Interviewer: The target is a MarR family transcriptional regulator from an Altiarchaeales archaeon, and the binder is a 93-residue minibinder.

Target sequence: MKSKVERMGVDIKISREPPKNMDELLTRIFWKDPKLAPIAKEFLNHVKGWWRSESPYKVEEWDSYCIRKGLTQSRYHNMLKRLRRAGMIEKVYNKNLRKHELHLTDRFSESLAKMARIWDDYCRS

Starting binder: MTQAEEILELYIEVRKTGDREKAKELAKKFREYYKDNGMEYNPELEKEKEVIINDDSDEEEYLEFLEDVSWILEHEFSKEIPGFSEILHELEQ

Predicted starting complex, target first:
């Protein structure tokens, strides 16, 4: 029996100074291709806005999104892959619509909080 | 049978069997799909973003490959195959 294993990769540039805002955070997440950082911010805002509208962003809308924003398909998929692996977005099945939606997720912040706790515990042991 | 249906059928087989040779065939089918559909490829920027599986891939890399395939399949083919999201959801439970 094969179990579904969710892998969360956080590949960011760590420095002594923490990021001060969302722009700096995304720049550190997209450090290999910094031009994707503002693109990703706009996409995350889009997903967040639709989540509140009772019509969450559906996976099938991706091509119209790319046309509206002037994104190549490759750039869109590269952005999604990095956001997914960072634990910032997830694919959620809507049983009533029988379609997948994209939602924001707190897995990124939960992972960082757990890592911070592990280090703190080690320092006190 | 359409290219999308061929790729889905192979993905289903890979998910059911875990066959690494079929997984490599699946990765090849995606590269052919990208080429046939004019998707931009920049090897300097895109190496890590391709759907890749090798003979020496470990279990973690294999599971990442399956997830990459799942997301790409849904984004690329959901409009071509009726009930595609439901098929993937049921397969991946």

What is the site like?

Designer: It is mostly helical, with adjoining strands. The binder's fourth helix lies against the target's Lys81, Arg84, Arg85 and neighboring residues, while its fifth reaches Tyr93 and His100. All structures and outcomes here are model predictions, untested by experiment.

Interviewer: How does the first trial, p.Lys16Tyr, fare?

Designer: It scores above the start and becomes the working design. Neither side chain, in helix 1, steadily touches the target, so the effect is probably indirect. The binder shifts: its His75 gains a hydrogen bond to target His77 and its Glu86 reaches target Arg98, while its Trp71 and His75 shed some packing.

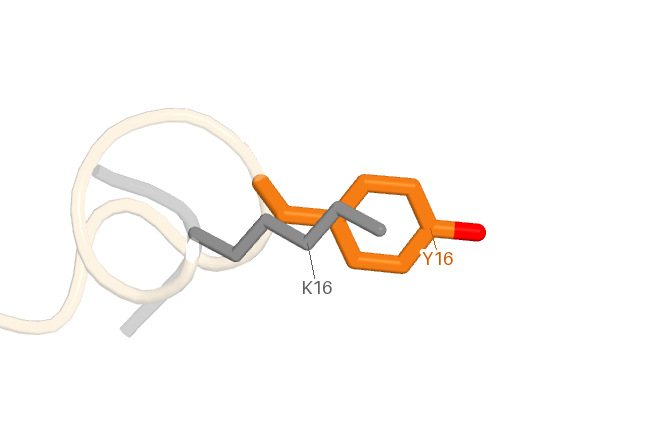
The p.Lys16Tyr swap, old side chain gray and new orange, with no target residue (blue in the close-ups) near enough to draw. Each close-up shows one of several predicted models, with close polar atoms joined by dashes; only those that persist from model to model count as bonds in the text.

Interviewer: What about p.Glu46Ile + p.Glu48Asp + p.Glu86Asn?

Designer: That scores far below the working design. The first two positions, in helix 3, have no steady target contact either way. Asn86 keeps target Tyr93 and Arg98, even adding a hydrogen bond to the tyrosine. However, the pose moves, and the binder's Met39 and His75 lose target His77. No single swap can be blamed.

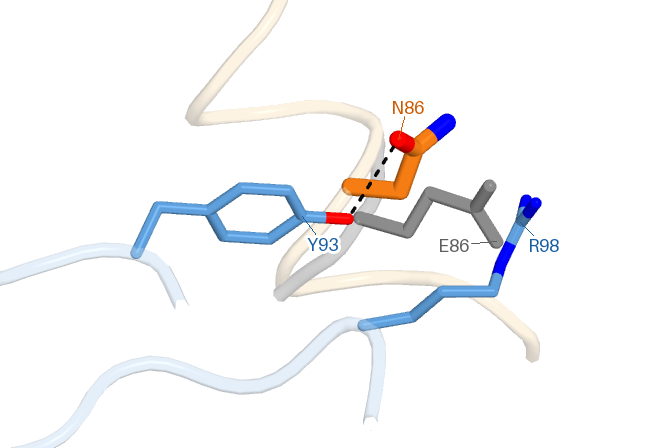
The p.Glu86Asn swap beside target Tyr93 and Arg98.

Interviewer: And p.Asn54Val + p.Glu64Gln + p.Trp71Tyr?

Designer: It scores far below, with no reliable placement of the binder. Of these positions, only Trp71 had steady contacts, against target Leu80, Arg84, Lys91 and Leu102. A smaller, more polar ring may suit that patch less well, though the other swaps could contribute.

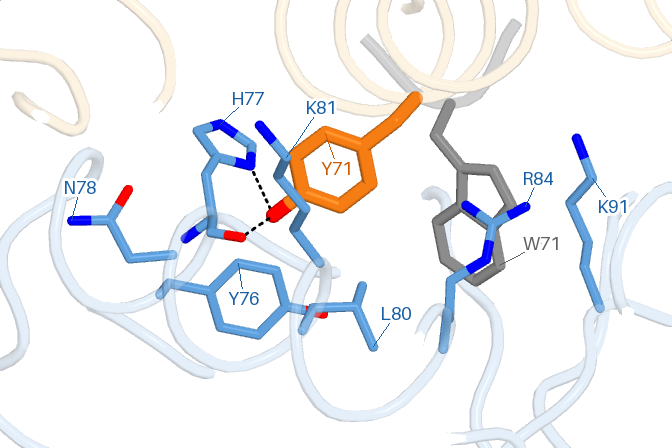
The p.Trp71Tyr swap with target residues including Leu80, Arg84 and Lys91.

Interviewer: What comes of p.Asn54Gly + p.Glu74Pro + p.Glu86Gln?

Designer: The trio scores below the working design. Binder Glu74 had a salt bridge to target Lys91 and a hydrogen bond to His100. Proline can make neither and touches only target Val59. Gln86 also loses target Arg98, while position 54 stays out of contact. The lost polar pairings are a plausible cause.

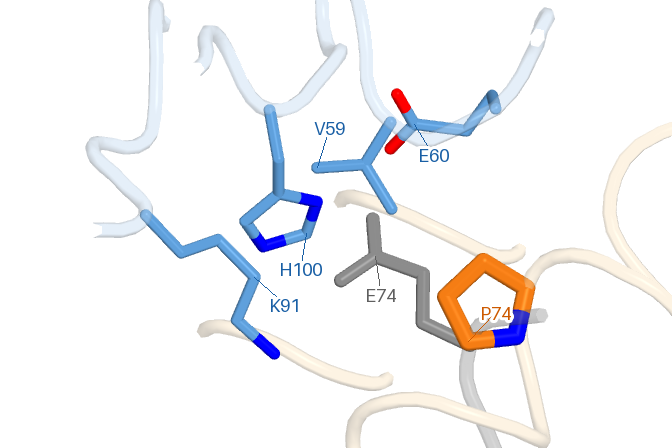
The p.Glu74Pro swap near target Val59, Lys91 and His100.

Interviewer: What does p.Ser85Thr do alone?

Designer: It scores below. Threonine, in helix 5, keeps serine's contacts with target Lys99 and His100 and adds Tyr93. But binder Glu86 loses that tyrosine, and binder His75 its hydrogen bond to target His77. The extra methyl may displace its neighbors.

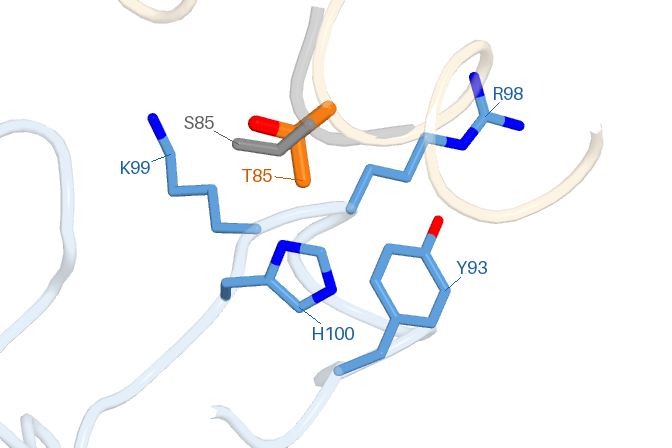
The p.Ser85Thr swap among target Tyr93, Arg98, Lys99 and His100.

Interviewer: How about p.Glu61Lys + p.Asp68Glu + p.Ser85Met?

Designer: This variant scores far below, and its docking is uncertain. Binder Asp68 had paired with target Arg84 and Arg85, and Glu61 had no steady partner. Methionine may crowd the spot serine held beside target Lys99, or the new lysine may be unwelcome near a basic surface. The trial cannot separate the swaps.

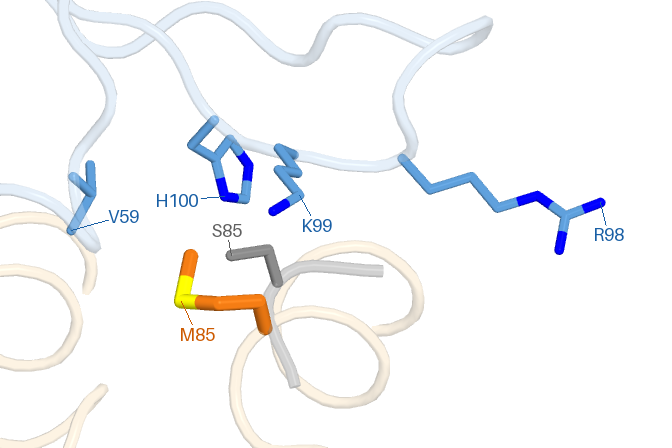
The p.Ser85Met swap, laid onto the earlier pose, near target Lys99 and His100.

Interviewer: And p.Glu46Ser + p.Glu48Asp + p.His89Lys?

Designer: Far below is where that scores, with no dependable pose. Only binder His89 had a steady contact, with target Tyr93. Trading its ring for a flexible, positive chain may matter, as may the altered acids in helix 3.

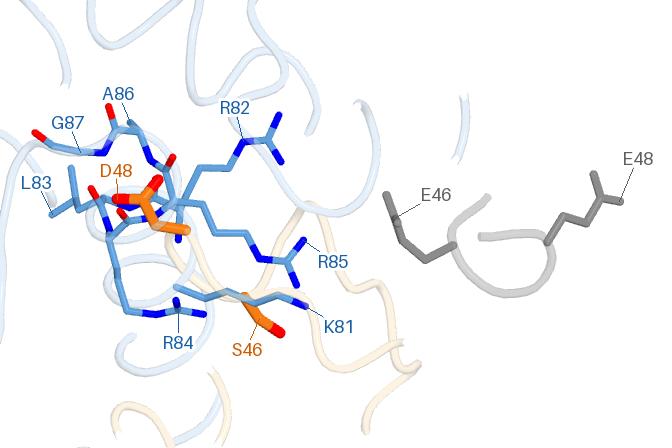
The p.Glu48Asp and p.Glu46Ser swaps, laid onto the earlier pose, near target Lys81, Arg82 and Arg85.

Interviewer: What happens with p.Glu67Ala?

Designer: It scores far below, and the model cannot place the binder with confidence. Glu67, in helix 4, lay along target Arg84 and formed a salt bridge with it. Alanine has neither the reach nor the charge, and this lone swap suggests the pairing is an anchor.

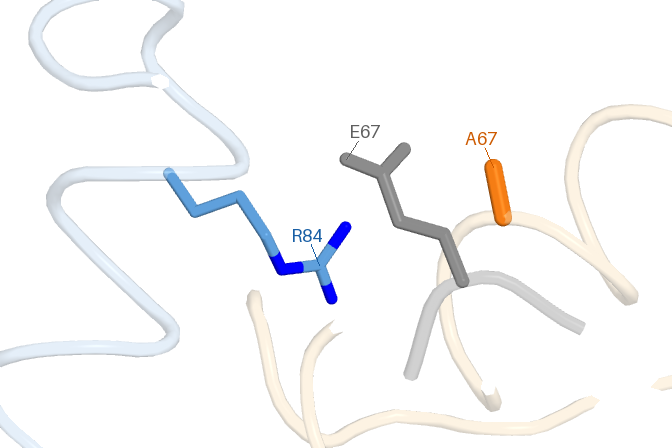
The p.Glu67Ala swap, laid onto the earlier pose, opposite target Arg84.

Interviewer: What about p.Glu40Asp + p.Lys49Leu + p.Glu76Ile?

Designer: It scores above the working design and replaces it. Binder Glu40, in a loop, only grazed target Asn78, whereas the shorter aspartate nestles against target Ser74, with a backbone hydrogen bond. Positions 49 and 76 have no steady contact before or after. As the pose shifts, binder Glu48 gains salt bridges to target Lys81 and Arg85. The credit belongs to the set.

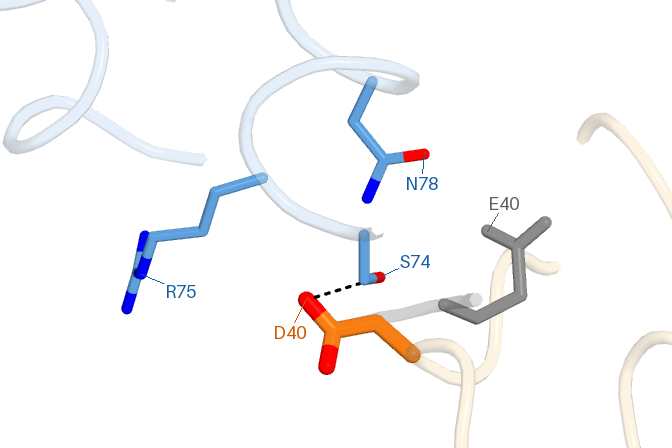
The p.Glu40Asp swap, old binder laid onto the new pose, beside target Ser74, Arg75 and Asn78.

Interviewer: How does p.Trp71Glu fare?

Designer: It scores far below, leaving no trustworthy pose. The tryptophan covered target Val59, Leu80 and Leu102, along with Arg84 and Lys91. Although an acid might seem suited to those basic residues, this patch appears to need a broad nonpolar surface.

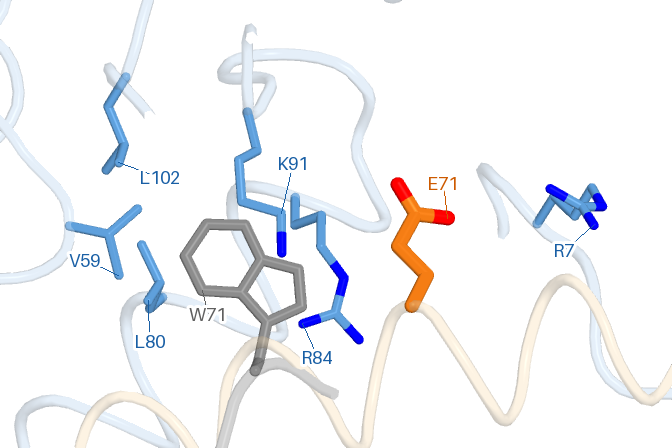
The p.Trp71Glu swap, laid onto the earlier pose, among target Val59, Leu80, Arg84, Lys91 and Leu102.

Interviewer: And p.Leu63Ile + p.Ser70Thr + p.Glu74Arg?

Designer: Together they score far below, with the binder's position unresolved. Leu63 had rested against target Arg7, and Ser70 brushed target Lys91. Arginine at 74 would replace the salt bridge to that lysine with repulsion. That is a likely cause, though isoleucine and threonine, branched near the backbone, could also strain helix 4.

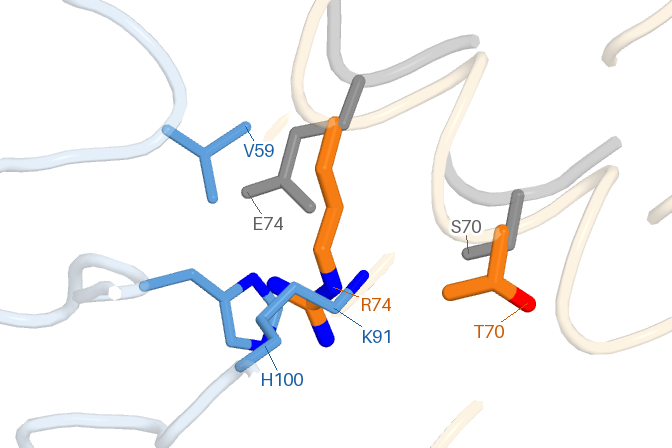
The p.Glu74Arg and p.Ser70Thr swaps, laid onto the earlier pose, near target Val59, Lys91 and His100.

Interviewer: What of p.Met39Ser + p.Trp71Phe + p.Glu86Ile?

Designer: The combination scores below the working design. Phenylalanine keeps all of tryptophan's partners, consistent with that patch accepting a nonpolar ring. But Ser39 loses methionine's contact with target Gln73, and Ile86 loses target Tyr93 and the salt bridge to Arg98. Binder Asp40 also loses its backbone bond to target Ser74, so the cost may lie at the interface's edges.

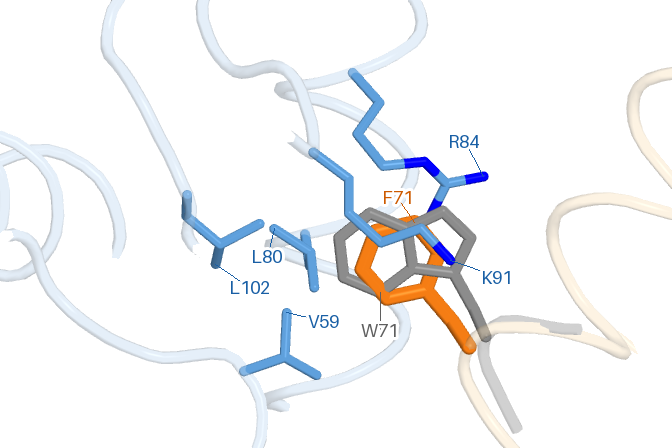
The p.Trp71Phe swap against target Val59, Leu80, Arg84, Lys91 and Leu102.

Interviewer: How does p.Asp58Val + p.Glu60Arg + p.Glu64Lys turn out?

Designer: It scores far below, and no convincing complex emerges. Binder Glu64 had a salt bridge to target Arg85, while the other two had no steady partners. Removing three acids and adding two bases probably works against this positively charged site.

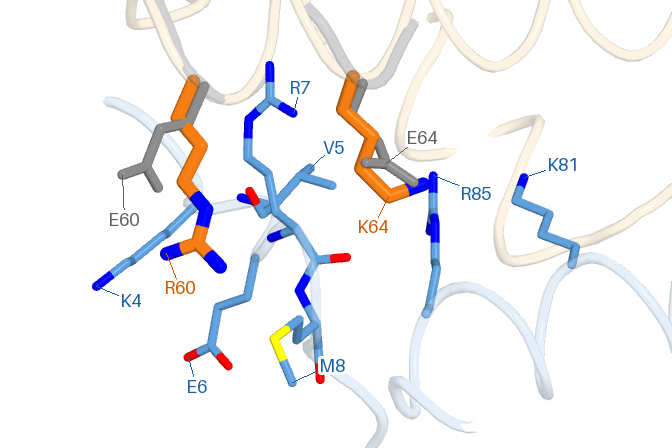
The p.Glu64Lys and p.Glu60Arg swaps, laid onto the earlier pose, near target Arg7, Lys81 and Arg85.

Interviewer: And p.Tyr34Trp + p.Leu45His + p.Asp68Glu?

Designer: This scores above the working design and is carried forward. In helix 2, Trp34 settles against target His77, which tyrosine only skimmed. The longer Glu68 also reaches His77, with a hydrogen bond, keeping aspartate's salt bridge to target Lys81 but giving up Arg84 and Arg85. His45, like leucine, just brushes that lysine. Enclosing His77 may be the benefit, though no swap is isolated. Glu68 also appeared in an earlier, much poorer variant, so context matters.

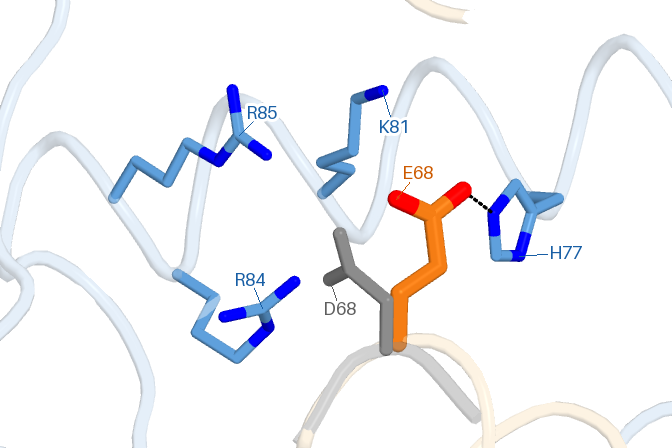
The p.Asp68Glu swap near target His77, Lys81, Arg84 and Arg85.

Interviewer: What does p.Phe65Tyr do?

Designer: It scores far below. Neither ring, in helix 4, steadily touches the target. Binder Glu68 gains a salt bridge to target Arg85 but stops leaning against His77, while binder Asp40 loses its backbone bond to target Ser74, and binder Trp71 loses target Val59. The added hydroxyl may disturb the binder's own packing.

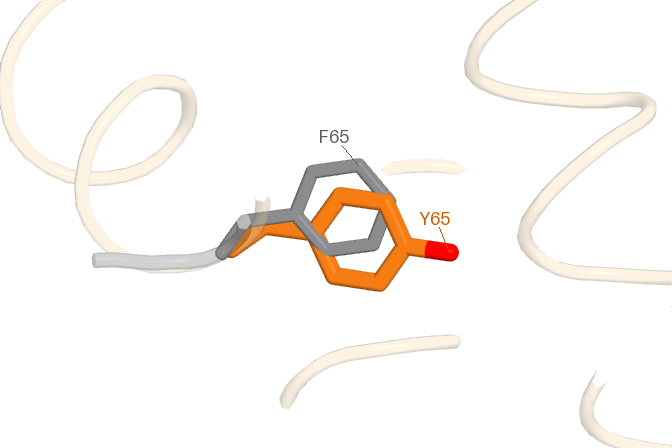
The p.Phe65Tyr swap, with no target residue near enough to draw.

Interviewer: How about p.Glu68Pro?

Designer: That one scores far below the working design. Proline loses glutamate's contacts with target His77 and Lys81 and may distort helix 4. Binder Trp34 also leaves His77, and a new contact there from binder His75 evidently does not compensate.

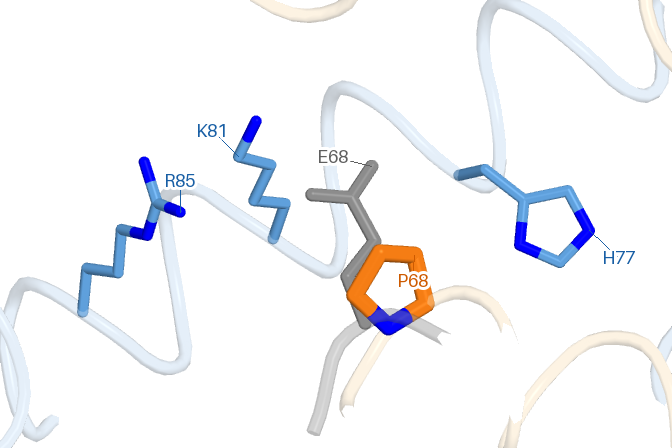
The p.Glu68Pro swap opposite target His77, Lys81 and Arg85.

Interviewer: And p.Glu68Val + p.Glu74Lys + p.Glu92Asp?

Designer: They score far below, without a credible pose. Valine cannot reproduce Glu68's polar bonds to target His77 and Lys81, and lysine at 74 would face the like charge of target Lys91. Either could explain it, while Glu92 had no steady contact to lose.

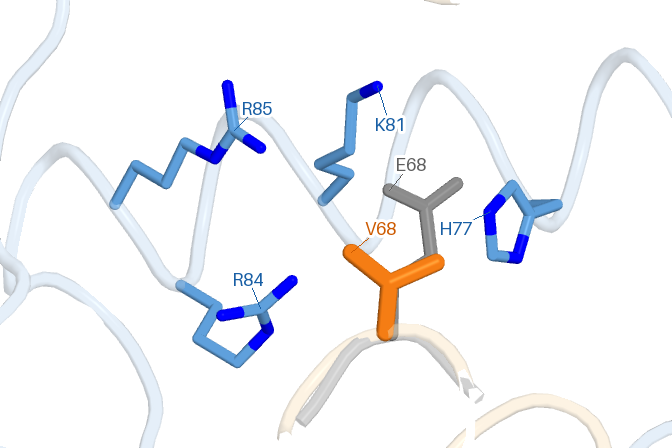
The p.Glu68Val swap, laid onto the earlier pose, near target His77 and Lys81.

Interviewer: What comes of p.Glu48Gln + p.Glu60Asn + p.Leu63Glu?

Designer: It scores far below, and the binding mode is unclear. Neutral glutamine cannot keep Glu48's salt bridges to target Lys81 and Arg85. Binder Glu60 only grazed target Glu6 and Arg7, and Leu63 had no steady contact. The lost bridges may matter, but so might a charge replacing leucine in helix 4.

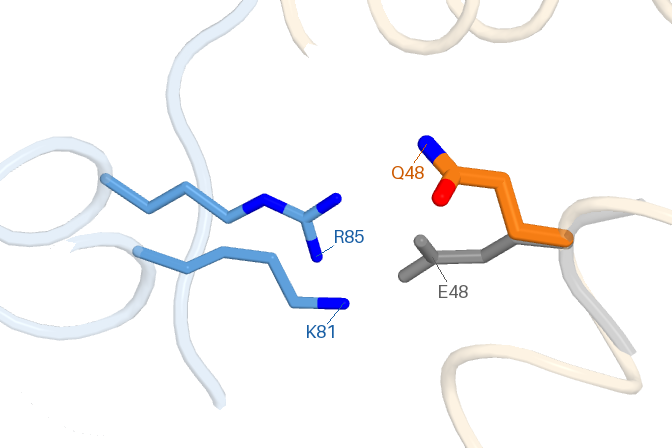
The p.Glu48Gln swap, laid onto the earlier pose, facing target Lys81 and Arg85.

Interviewer: And p.Leu73Ile?

Designer: It scores far below. Neither isomer has a steady target contact, yet binder Trp34 loses target His77, and binder Lys79 trades its hold on target Glu60 for packing against Asp63. Branching nearer the backbone may unsettle helix 4, though the contacts alone do not explain so large a drop.

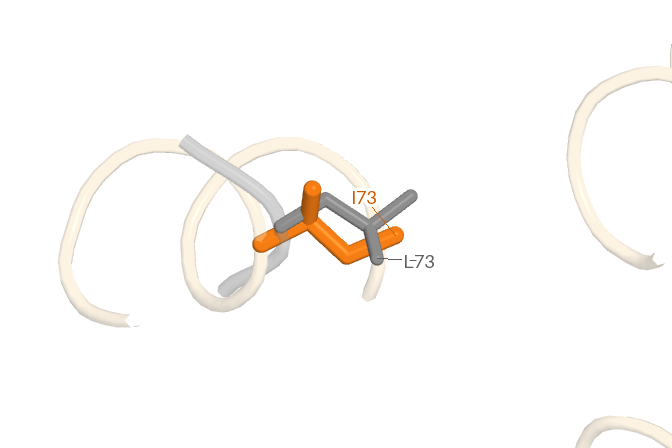
The p.Leu73Ile swap, with no target residue near enough to draw.

Interviewer: Which design is best overall?

Designer: The one combining p.Lys16Tyr + p.Tyr34Trp + p.Glu40Asp + p.Leu45His + p.Lys49Leu + p.Asp68Glu + p.Glu76Ile. It scores far above the start, and its interface is predicted with confidence.

Final binder: MTQAEEILELYIEVRYTGDREKAKELAKKFREYWKDNGMDYNPEHEKELEVIINDDSDEEEYLEFLEEVSWILEHIFSKEIPGFSEILHELEQ

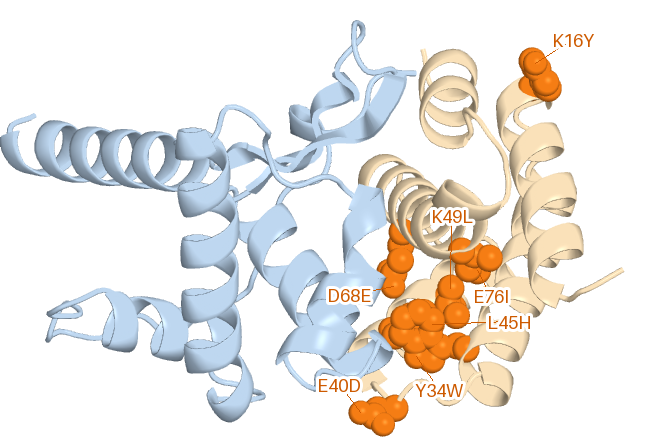
The whole final complex, target pale blue and binder pale orange, with side chains that differ from the start as orange spheres.

Interviewer: So what does this target want from a binder?

Designer: The predictions favor a large nonpolar ring surrounded by acids. Binder Trp71 covers the patch formed by target Val59, Leu80 and Leu102. Binder Glu67 pairs with target Arg84, and binder Glu68 with target Lys81 and His77. Single swaps support those three positions. With evidence only from combined swaps, the predictions also favor glutamates at binder positions 48 and 64 facing target Arg85, and at 74 facing target Lys91.

At the edges, the favored design sets its Trp34 against target His77, its Asp40 against target Ser74, and a small Ser85 beside target Lys99 and His100.

The predictions argue against removing or reversing those negative charges, putting an acid at binder position 71, introducing proline into helix 4, or enlarging Ser85. They also favor leaving the binder's Phe65 and Leu73 alone, since even conservative swaps there are costly despite making no steady contact with the target.